Engineer: How does a nanobody grip a site that sets a greasy helix face beside a strand offering hydrogen bonds? The target is a type II toxin-antitoxin system RelE/ParE family toxin from Reichenbachiella.

Target: MAKQVIWTNTAREERQKILEKYFKRDGHKNECKKLAFLIRSNVKFLSNYNFAGIESSYSGMRETTCGSCTLFYKIRNSSLTITGIFENRSKK

Starting nanobody: QVQLQESGGGLVQPGGSLTLSCAASGYDFTIYATGWFRQAPGKENEGVAAISSRSGRTTYADSVKGRFTISRDNAKDTVYLRMNSLKPEDTAIYYCASYVRDRSTGKYDIYWGQGTQVTVSS

Predicted starting complex, target first:
Amino acid sequence: MAKQVIWTNTAREERQKILEKYFKRDGHKNECKKLAFLIRSNVKFLSNYNFAGIESSYSGMRETTCGSCTLFYKIRNSSLTITGIFENRSKK
Amino acid sequence: QVQLQESGGGLVQPGGSLTLSCAASGYDFTIYATGWFRQAPGKENEGVAAISSRSGRTTYADSVKGRFTISRDNAKDTVYLRMNSLKPEDTAIYYCASYVRDRSTGKYDIYWGQGTQVTVSS
């Protein structure tokens, strides 16, 4: 069974800021659409732990790459909470 | 580098069969589970089938039980999804994915293939 997906208020704001930046920068919306699709797809994957190879008893905090971003999340018995999302830093 | 590549999609009649392949590279295929997911137009991505790493235990969505079979060939680093008794509602882009731990960073990353289209004409 899929876990209930919960975005914290902070994580929703961070996601919106990232997507707005991509929308304004790209002008054609393609990169914004690709990132939005990837975010939805990765969250869906994580919420379906039975098909993701995550043990049903697992509970904890993790992070994963999501395109040019990193997604922060907690996995609990009945829920998947997205606690943050940030653009990966380009160091040089 | 971790890569997953789907193949085997196509157009098929209702009641027909297809076998999808997911070729894996760049990681120890035998110690990670592999899942098949699908996305139909206008619908959410859904899990279809999975095969666990070491035990080979399989999981299926209720909508495909008895019709789809997932299997693995470790010598070829490939997972298969044999789809029988196909229905128009099985029309979707099918993706394989794996949740793989990068030993150098300790992070778990989700790796998706690019997808293969399956179309079941009514």

Analyst: Every structure and effect here comes from a computed model of the interface, not from measurement. Numbering runs sequentially along each chain, without an antibody scheme. Each round alters the best binder so far, called the reference.

Engineer: Categorise tyrosine 99 to leucine, tyrosine 108 to arginine and isoleucine 110 to leucine. In the binder's CDR3 loop, Tyr99 and Ile110 both touch target Phe45 and Leu46, while Tyr108 makes a backbone hydrogen bond to target Thr64.

Analyst: Strongly affinity-reducing, by prediction. No reliable pose emerges. Disturbed packing around Phe45 is plausible, but no single substitution can be blamed.

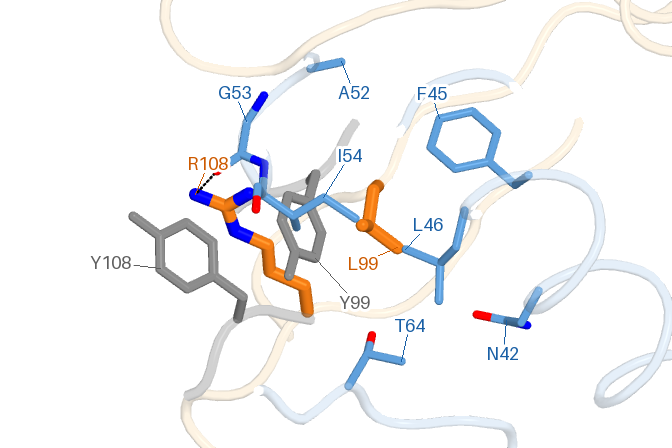
Tyrosine 99 to leucine and tyrosine 108 to arginine near target Phe45 and Thr64, with old side chains gray, new ones orange and target residues blue. Each close-up shows one of several predicted models, with close polar atoms joined by dashes; the text follows the consensus of the predictions, so the two can differ.

Engineer: Do glycine 35 to leucine, lysine 107 to histidine and aspartate 109 to glutamate undermine the reference? Gly35, in CDR1, has no steady partner, Lys107 forms a salt bridge with target Glu63, and Asp109 hydrogen-bonds to target Thr64 and Thr65.

Analyst: Yes, predicted binding suffers badly. Placement is uncertain, though histidine, usually uncharged, may forfeit the salt bridge.

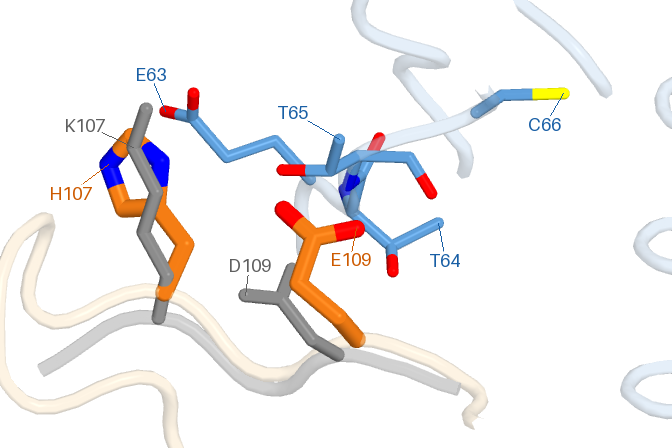
Lysine 107 to histidine and aspartate 109 to glutamate, overlaid on the reference pose by target Glu63 and Thr65.

Engineer: How does a variant with glycine 35 to valine, alanine 50 to methionine and lysine 107 to tyrosine compare? Ala50, in CDR2, rests against target Phe51.

Analyst: It falls far short of the reference in predicted affinity, with no dependable pose. All three residues grow, so crowding is possible.

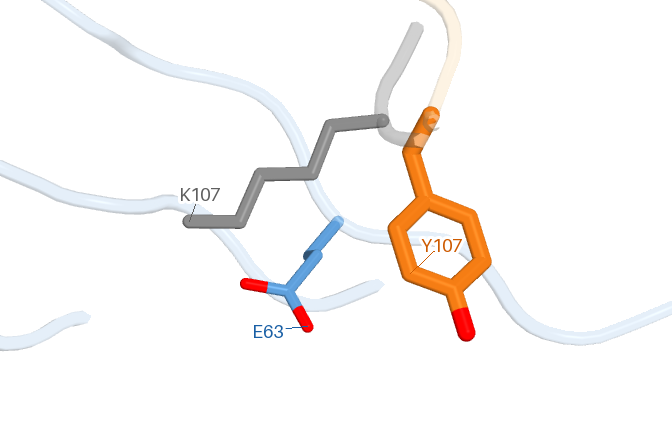
Lysine 107 to tyrosine, overlaid on the reference pose by target Glu63.

Engineer: Is binding gained or reduced with threonine 59 to histidine, tyrosine 99 to arginine and isoleucine 110 to glycine? Thr59 touches target Phe51, and the others cover target Phe45 and Leu46.

Analyst: Greatly reduced in the model, which cannot place the binder confidently. Adding charge and deleting a side chain probably spoils that hydrophobic cover.

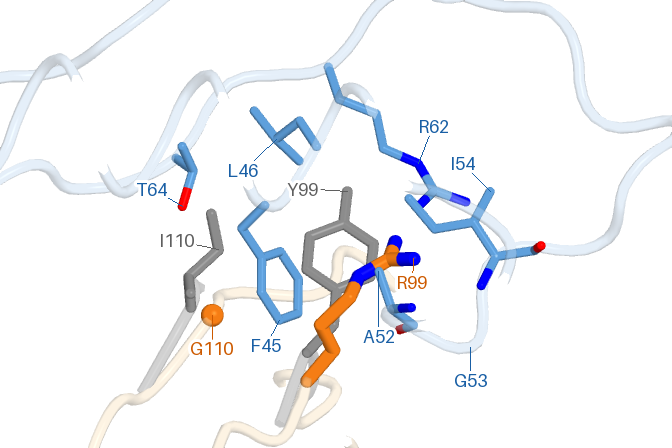
Tyrosine 99 to arginine and isoleucine 110 to glycine, overlaid on the reference pose by target Phe45 and Leu46.

Engineer: What do alanine 50 to proline, lysine 107 to tyrosine and aspartate 109 to glutamate do to affinity? The originals meet target Phe51, Glu63, Thr64 and Thr65.

Analyst: They are predicted to reduce it. The pose is unresolved, but losing a positive charge beside Glu63 could contribute.

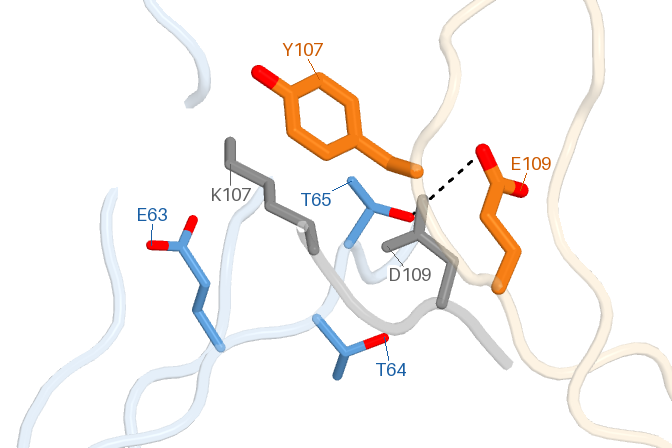
Aspartate 109 to glutamate and lysine 107 to tyrosine near target Glu63, Thr64 and Thr65.

Engineer: Categorise alanine 97 to glutamine with aspartate 109 to phenylalanine. Ala97 lies against target Phe45, and Asp109 bonds to the target's strand threonines.

Analyst: Sharply affinity-reducing, as modelled, without a trustworthy pose. Glutamine may crowd Phe45, and phenylalanine's side chain cannot replace aspartate's hydrogen bonds. The starting design remains the reference.

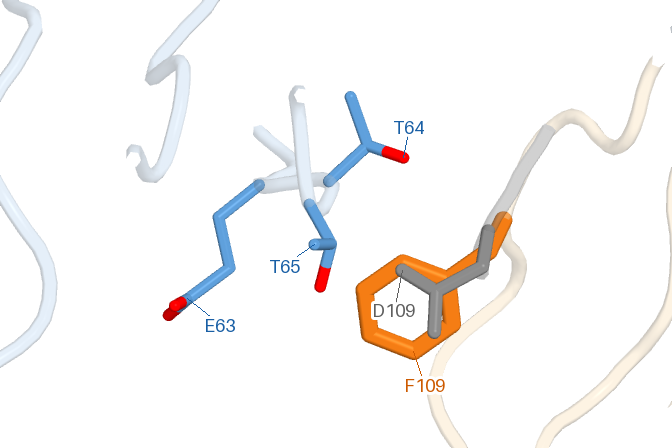
Aspartate 109 to phenylalanine, overlaid on the reference pose by target Thr64 and Thr65.

Engineer: Do phenylalanine 29 to tyrosine, arginine 54 to leucine and serine 98 to alanine undermine the reference? The first two, in CDR1 and CDR2, lack steady contacts, and Ser98 grazes target Phe45.

Analyst: No, they improve predicted binding and are carried forward. Their own contacts are unchanged and don't explain the gain. Elsewhere, binder Ser52 meets target Ala52 and binder Ile110 gains a backbone hydrogen bond to target Thr64, while binder Asn45 leaves target Lys44.

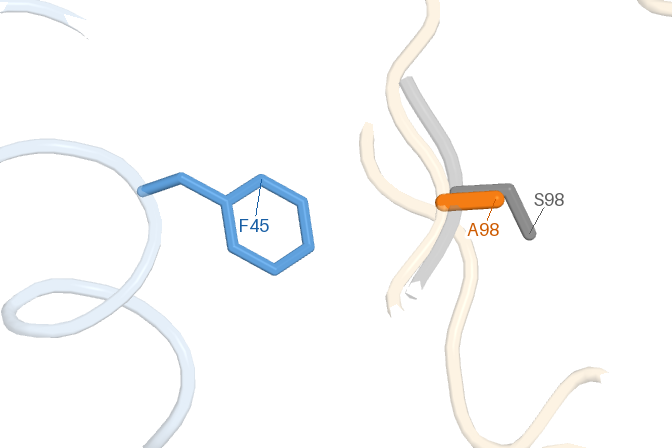
Serine 98 to alanine near target Phe45.

Engineer: How does a variant with alanine 98 to serine, tyrosine 99 to aspartate and aspartate 109 to threonine compare? Tyr99 touches target Phe45, Leu46 and Ile54 and hydrogen-bonds to target Tyr73, while Asp109 bonds to target Thr65.

Analyst: It far outperforms the reference in predicted affinity and replaces it. Ser98 still grazes Phe45, Asp99 keeps only Phe45, and Thr109 rests against Thr65. Binder Tyr108 gains a backbone-to-backbone hydrogen bond with Thr65. Perhaps shedding the bulky ring lets CDR3 settle along the strand, though no substitution is isolated.

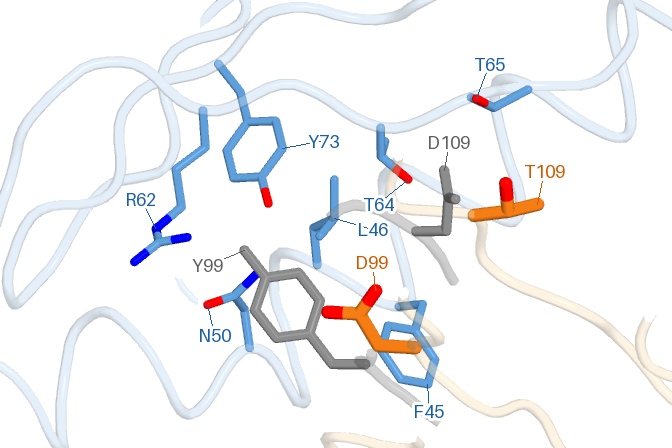
Tyrosine 99 to aspartate and aspartate 109 to threonine near target Phe45 and Thr65.

Engineer: Is binding gained or reduced with alanine 50 to isoleucine and tyrosine 108 to asparagine? Ala50 now touches target Tyr49 and Phe51. Tyr108 leans on target Thr64 and makes backbone bonds to it and Thr65.

Analyst: Gained, by prediction, giving a new reference. The pose shifts: Ile50 reaches target Met1 and Asn48, Asn108 retains the backbone bonds, and binder Glu44 forms a salt bridge with target Lys44. The benefit may come from this reseating as a whole.

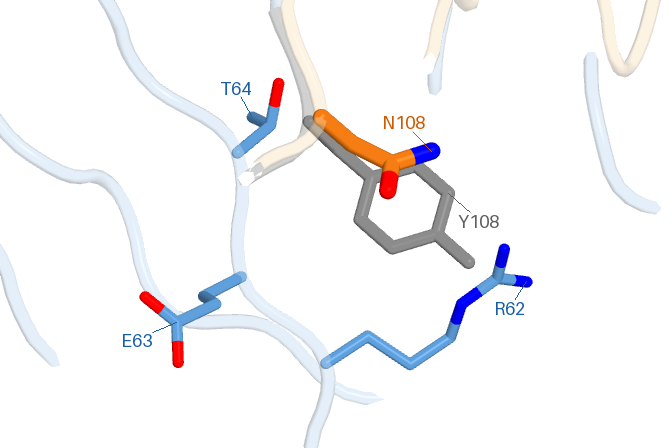
Tyrosine 108 to asparagine near target Arg62, Glu63 and Thr64.

Engineer: What do aspartate 99 to valine, lysine 107 to glutamine and threonine 109 to histidine do to affinity? Asp99 touches target Phe45 and hydrogen-bonds to target Tyr49. Lys107 touches target Thr65, to which Thr109 hydrogen-bonds.

Analyst: They raise predicted affinity, and all are kept. Val99 contacts target Phe45 and Ala52, Gln107 hydrogen-bonds to target Glu63, and His109 lies against Thr65. Binder Asn108 adds a bond to Ala52's backbone and touches target Ile54. Valine plausibly suits this greasy patch better than a carboxylate, but the credit cannot be divided.

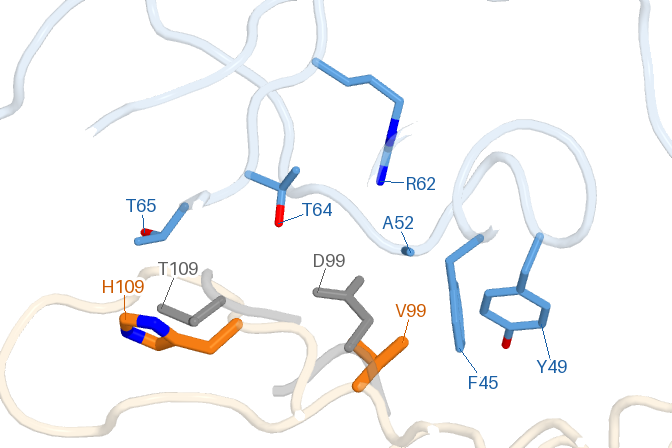
Aspartate 99 to valine and threonine 109 to histidine near target Phe45, Ala52 and Thr65.

Engineer: Categorise glycine 35 to arginine with glutamine 107 to serine. Gly35 brushes target Phe45, and Gln107 bonds to target Glu63.

Analyst: Heavily affinity-reducing in the prediction, with no settled pose. Leucine and valine at 35 also accompany large losses, suggesting little room there, and serine may not reach Glu63.

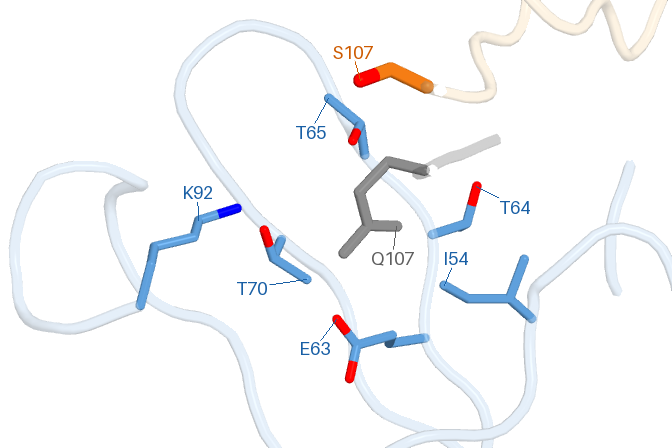
Glutamine 107 to serine, overlaid on the reference pose by target Glu63.

Engineer: Do glycine 106 to leucine and asparagine 108 to aspartate undermine the reference? Gly106 skims target Ile54, while Asn108 touches it and bonds to target Ala52, Thr64 and Thr65.

Analyst: Yes, modelled binding drops steeply. Leu106 finds no steady partner. Asp108 keeps the strand bonds and gains a salt bridge with target Arg62, yet loses Ala52 and Ile54. Unlike asparagine, its side chain cannot donate a hydrogen bond, which may matter more than the new charge pair.

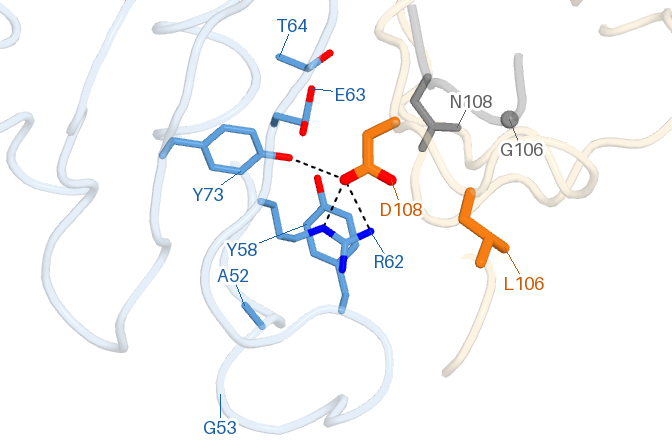
Asparagine 108 to aspartate and glycine 106 to leucine near target Ala52, Arg62 and Thr64.

Engineer: How does a variant with arginine 101 to tyrosine, glutamine 107 to glutamate and asparagine 108 to phenylalanine compare? Arg101 grazes target Ile54, and the others hold the target's strand.

Analyst: Its predicted affinity falls far below the reference's. The pose shifts, leaving Tyr101 without steady contact, Glu107 on target Ile54, and Phe108 on target Phe51 and Ala52. Both lose their strand bonds, perhaps partly because target Glu63 repels glutamate.

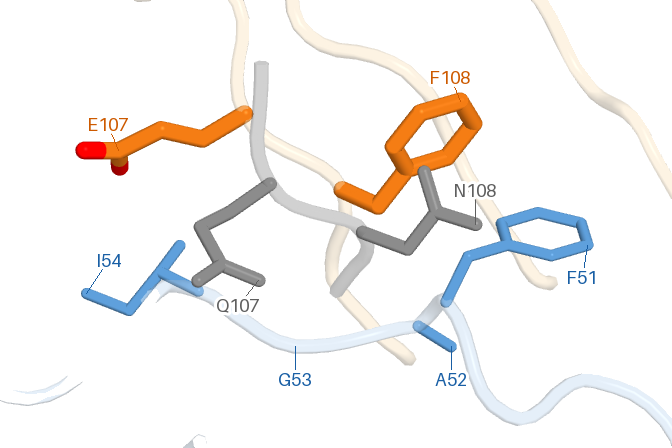
Asparagine 108 to phenylalanine and glutamine 107 to glutamate near target Phe51 and Ile54, with the reference overlaid on the new pose.

Engineer: Is binding gained or reduced with alanine 97 to tyrosine and isoleucine 110 to glutamate? Both originals touch target Phe45, and Ile110 also meets target Asn42 and Leu46.

Analyst: Much reduced, as computed. No convincing pose forms, possibly because a large ring and a charge fit poorly around Phe45.

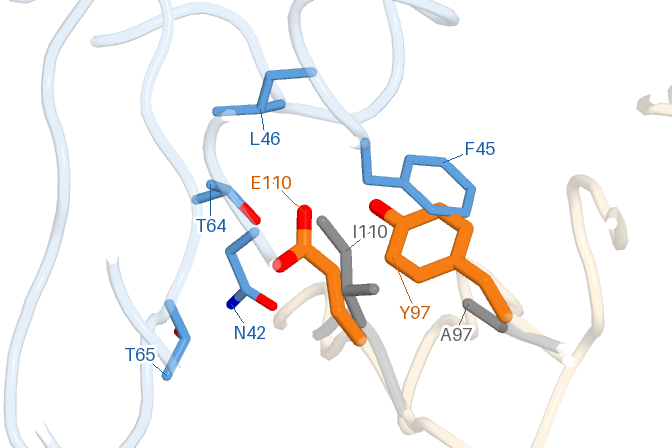
Isoleucine 110 to glutamate and alanine 97 to tyrosine, overlaid on the reference pose by target Phe45 and Leu46.

Engineer: What do tyrosine 32 to methionine, asparagine 108 to leucine and isoleucine 110 to serine do to affinity? Tyr32, in CDR1, brushes target Tyr49, Asn108 bonds to target Ala52, and Ile110 covers the target's helix.

Analyst: They greatly reduce expected affinity and leave the pose uncertain. The chemistry seems inverted: leucine removes a hydrogen-bonding amide, while serine removes hydrophobic bulk.

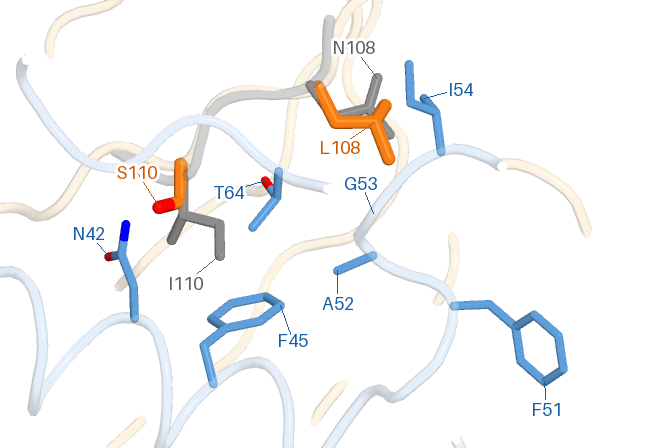
Asparagine 108 to leucine and isoleucine 110 to serine, overlaid on the reference pose by target Phe45 and Ala52.

Engineer: Categorise isoleucine 50 to valine, valine 99 to leucine and isoleucine 110 to leucine. Ile50 touches target Met1, Asn48 and Tyr49, while the others share target Phe45.

Analyst: Strongly affinity-reducing, by prediction. Val50 keeps only Tyr49, Leu99 retains valine's partners, and Leu110 loses target Leu46. The salt bridge to target Lys44 and hydrogen bonds to target Glu63 and Thr64 also disappear. Shape apparently matters even among similar hydrophobic residues.

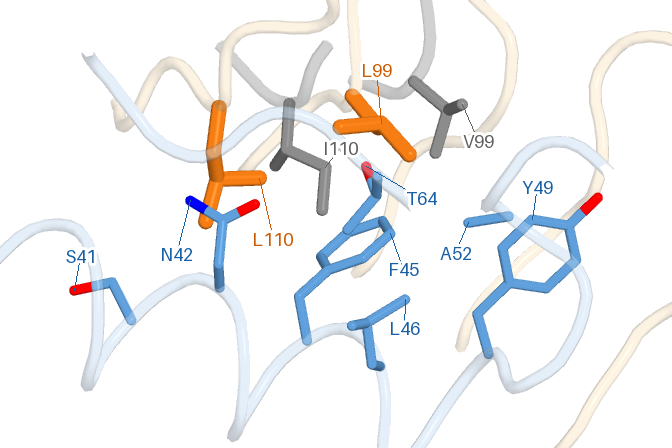
Isoleucine 110 to leucine and valine 99 to leucine near target Phe45, Leu46 and Ala52.

Engineer: Do alanine 97 to valine, serine 98 to proline and valine 99 to phenylalanine undermine the reference? All three originals touch target Phe45, Ser98 only lightly.

Analyst: Yes, predicted binding falls severely, with no reliable placement. Extra bulk may crowd Phe45, and proline may distort the base of CDR3.

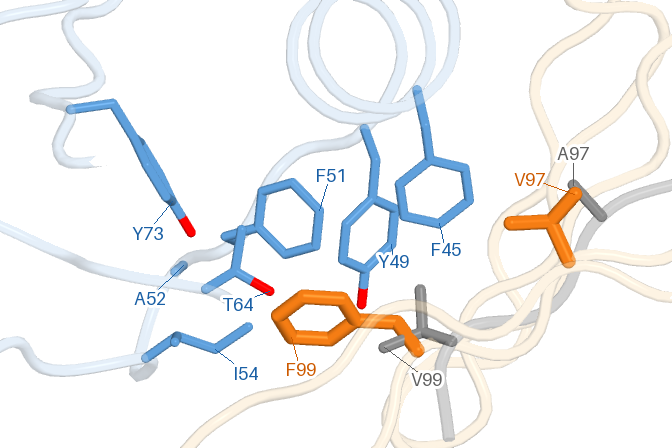
Valine 99 to phenylalanine and alanine 97 to valine near target Phe45 and Ala52.

Engineer: How does a variant with serine 52 to leucine, valine 99 to isoleucine and isoleucine 110 to tyrosine compare? Ser52, in CDR2, skims target Tyr49, and the others press against target Phe45.

Analyst: It falls far short in modelled affinity. Its contacts cannot be trusted, but three larger side chains may overfill the interface.

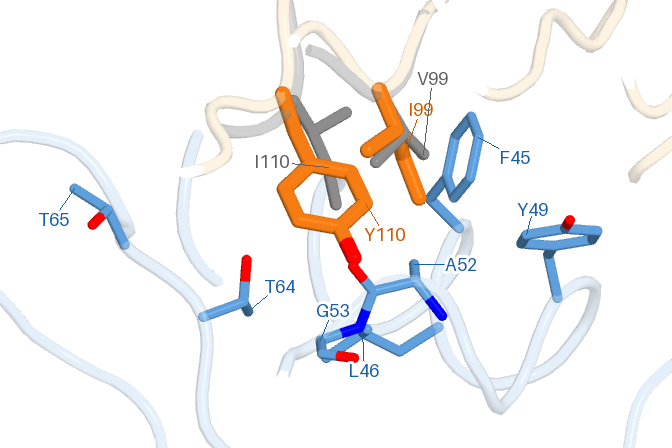
Isoleucine 110 to tyrosine and valine 99 to isoleucine, overlaid on the reference pose by target Phe45 and Leu46.

Engineer: Which design is best overall?

Analyst: The reference from round ten, predicted to bind far better than the start. It carries Tyr29, Ile50, Leu54, Val99, Gln107, Asn108 and His109.

Final nanobody: QVQLQESGGGLVQPGGSLTLSCAASGYDYTIYATGWFRQAPGKENEGVAIISSLSGRTTYADSVKGRFTISRDNAKDTVYLRMNSLKPEDTAIYYCASVVRDRSTGQNHIYWGQGTQVTVSS

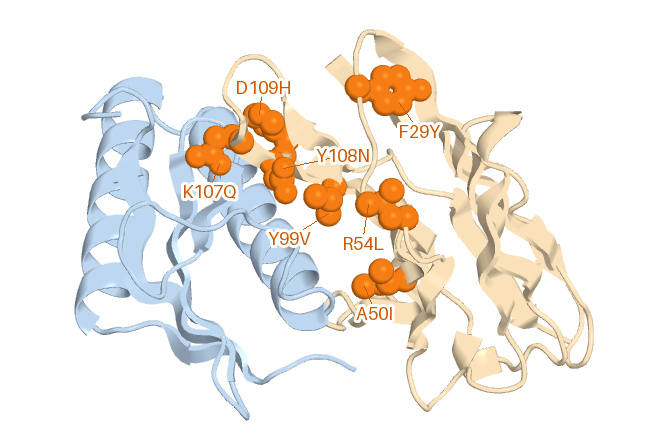
The final complex, with the target pale blue, the binder pale orange and side chains that differ from the start as orange spheres.

Engineer: What does this target want from a binder?

Analyst: The predictions favor enclosing target Phe45 with compact hydrophobic residues, binder Ala97, Val99 and Ile110, alongside the framework aromatics Phe37 and Trp112. Binder Ile50 extends the packing to target Met1, Asn48 and Tyr49, and acidic binder Glu44 pairs with target Lys44.

Along the strand, they favor neutral polar residues: binder Gln107 for target Glu63, binder His109 against target Thr65, and binder Asn108, whose backbone pairs with the strand while its amide reaches target Ala52.

They disfavor enlarging binder Gly35 or Ala97, replacing Ile110, or putting acids at 107 or 108. Because every round combines substitutions, these preferences remain inferences about individual positions.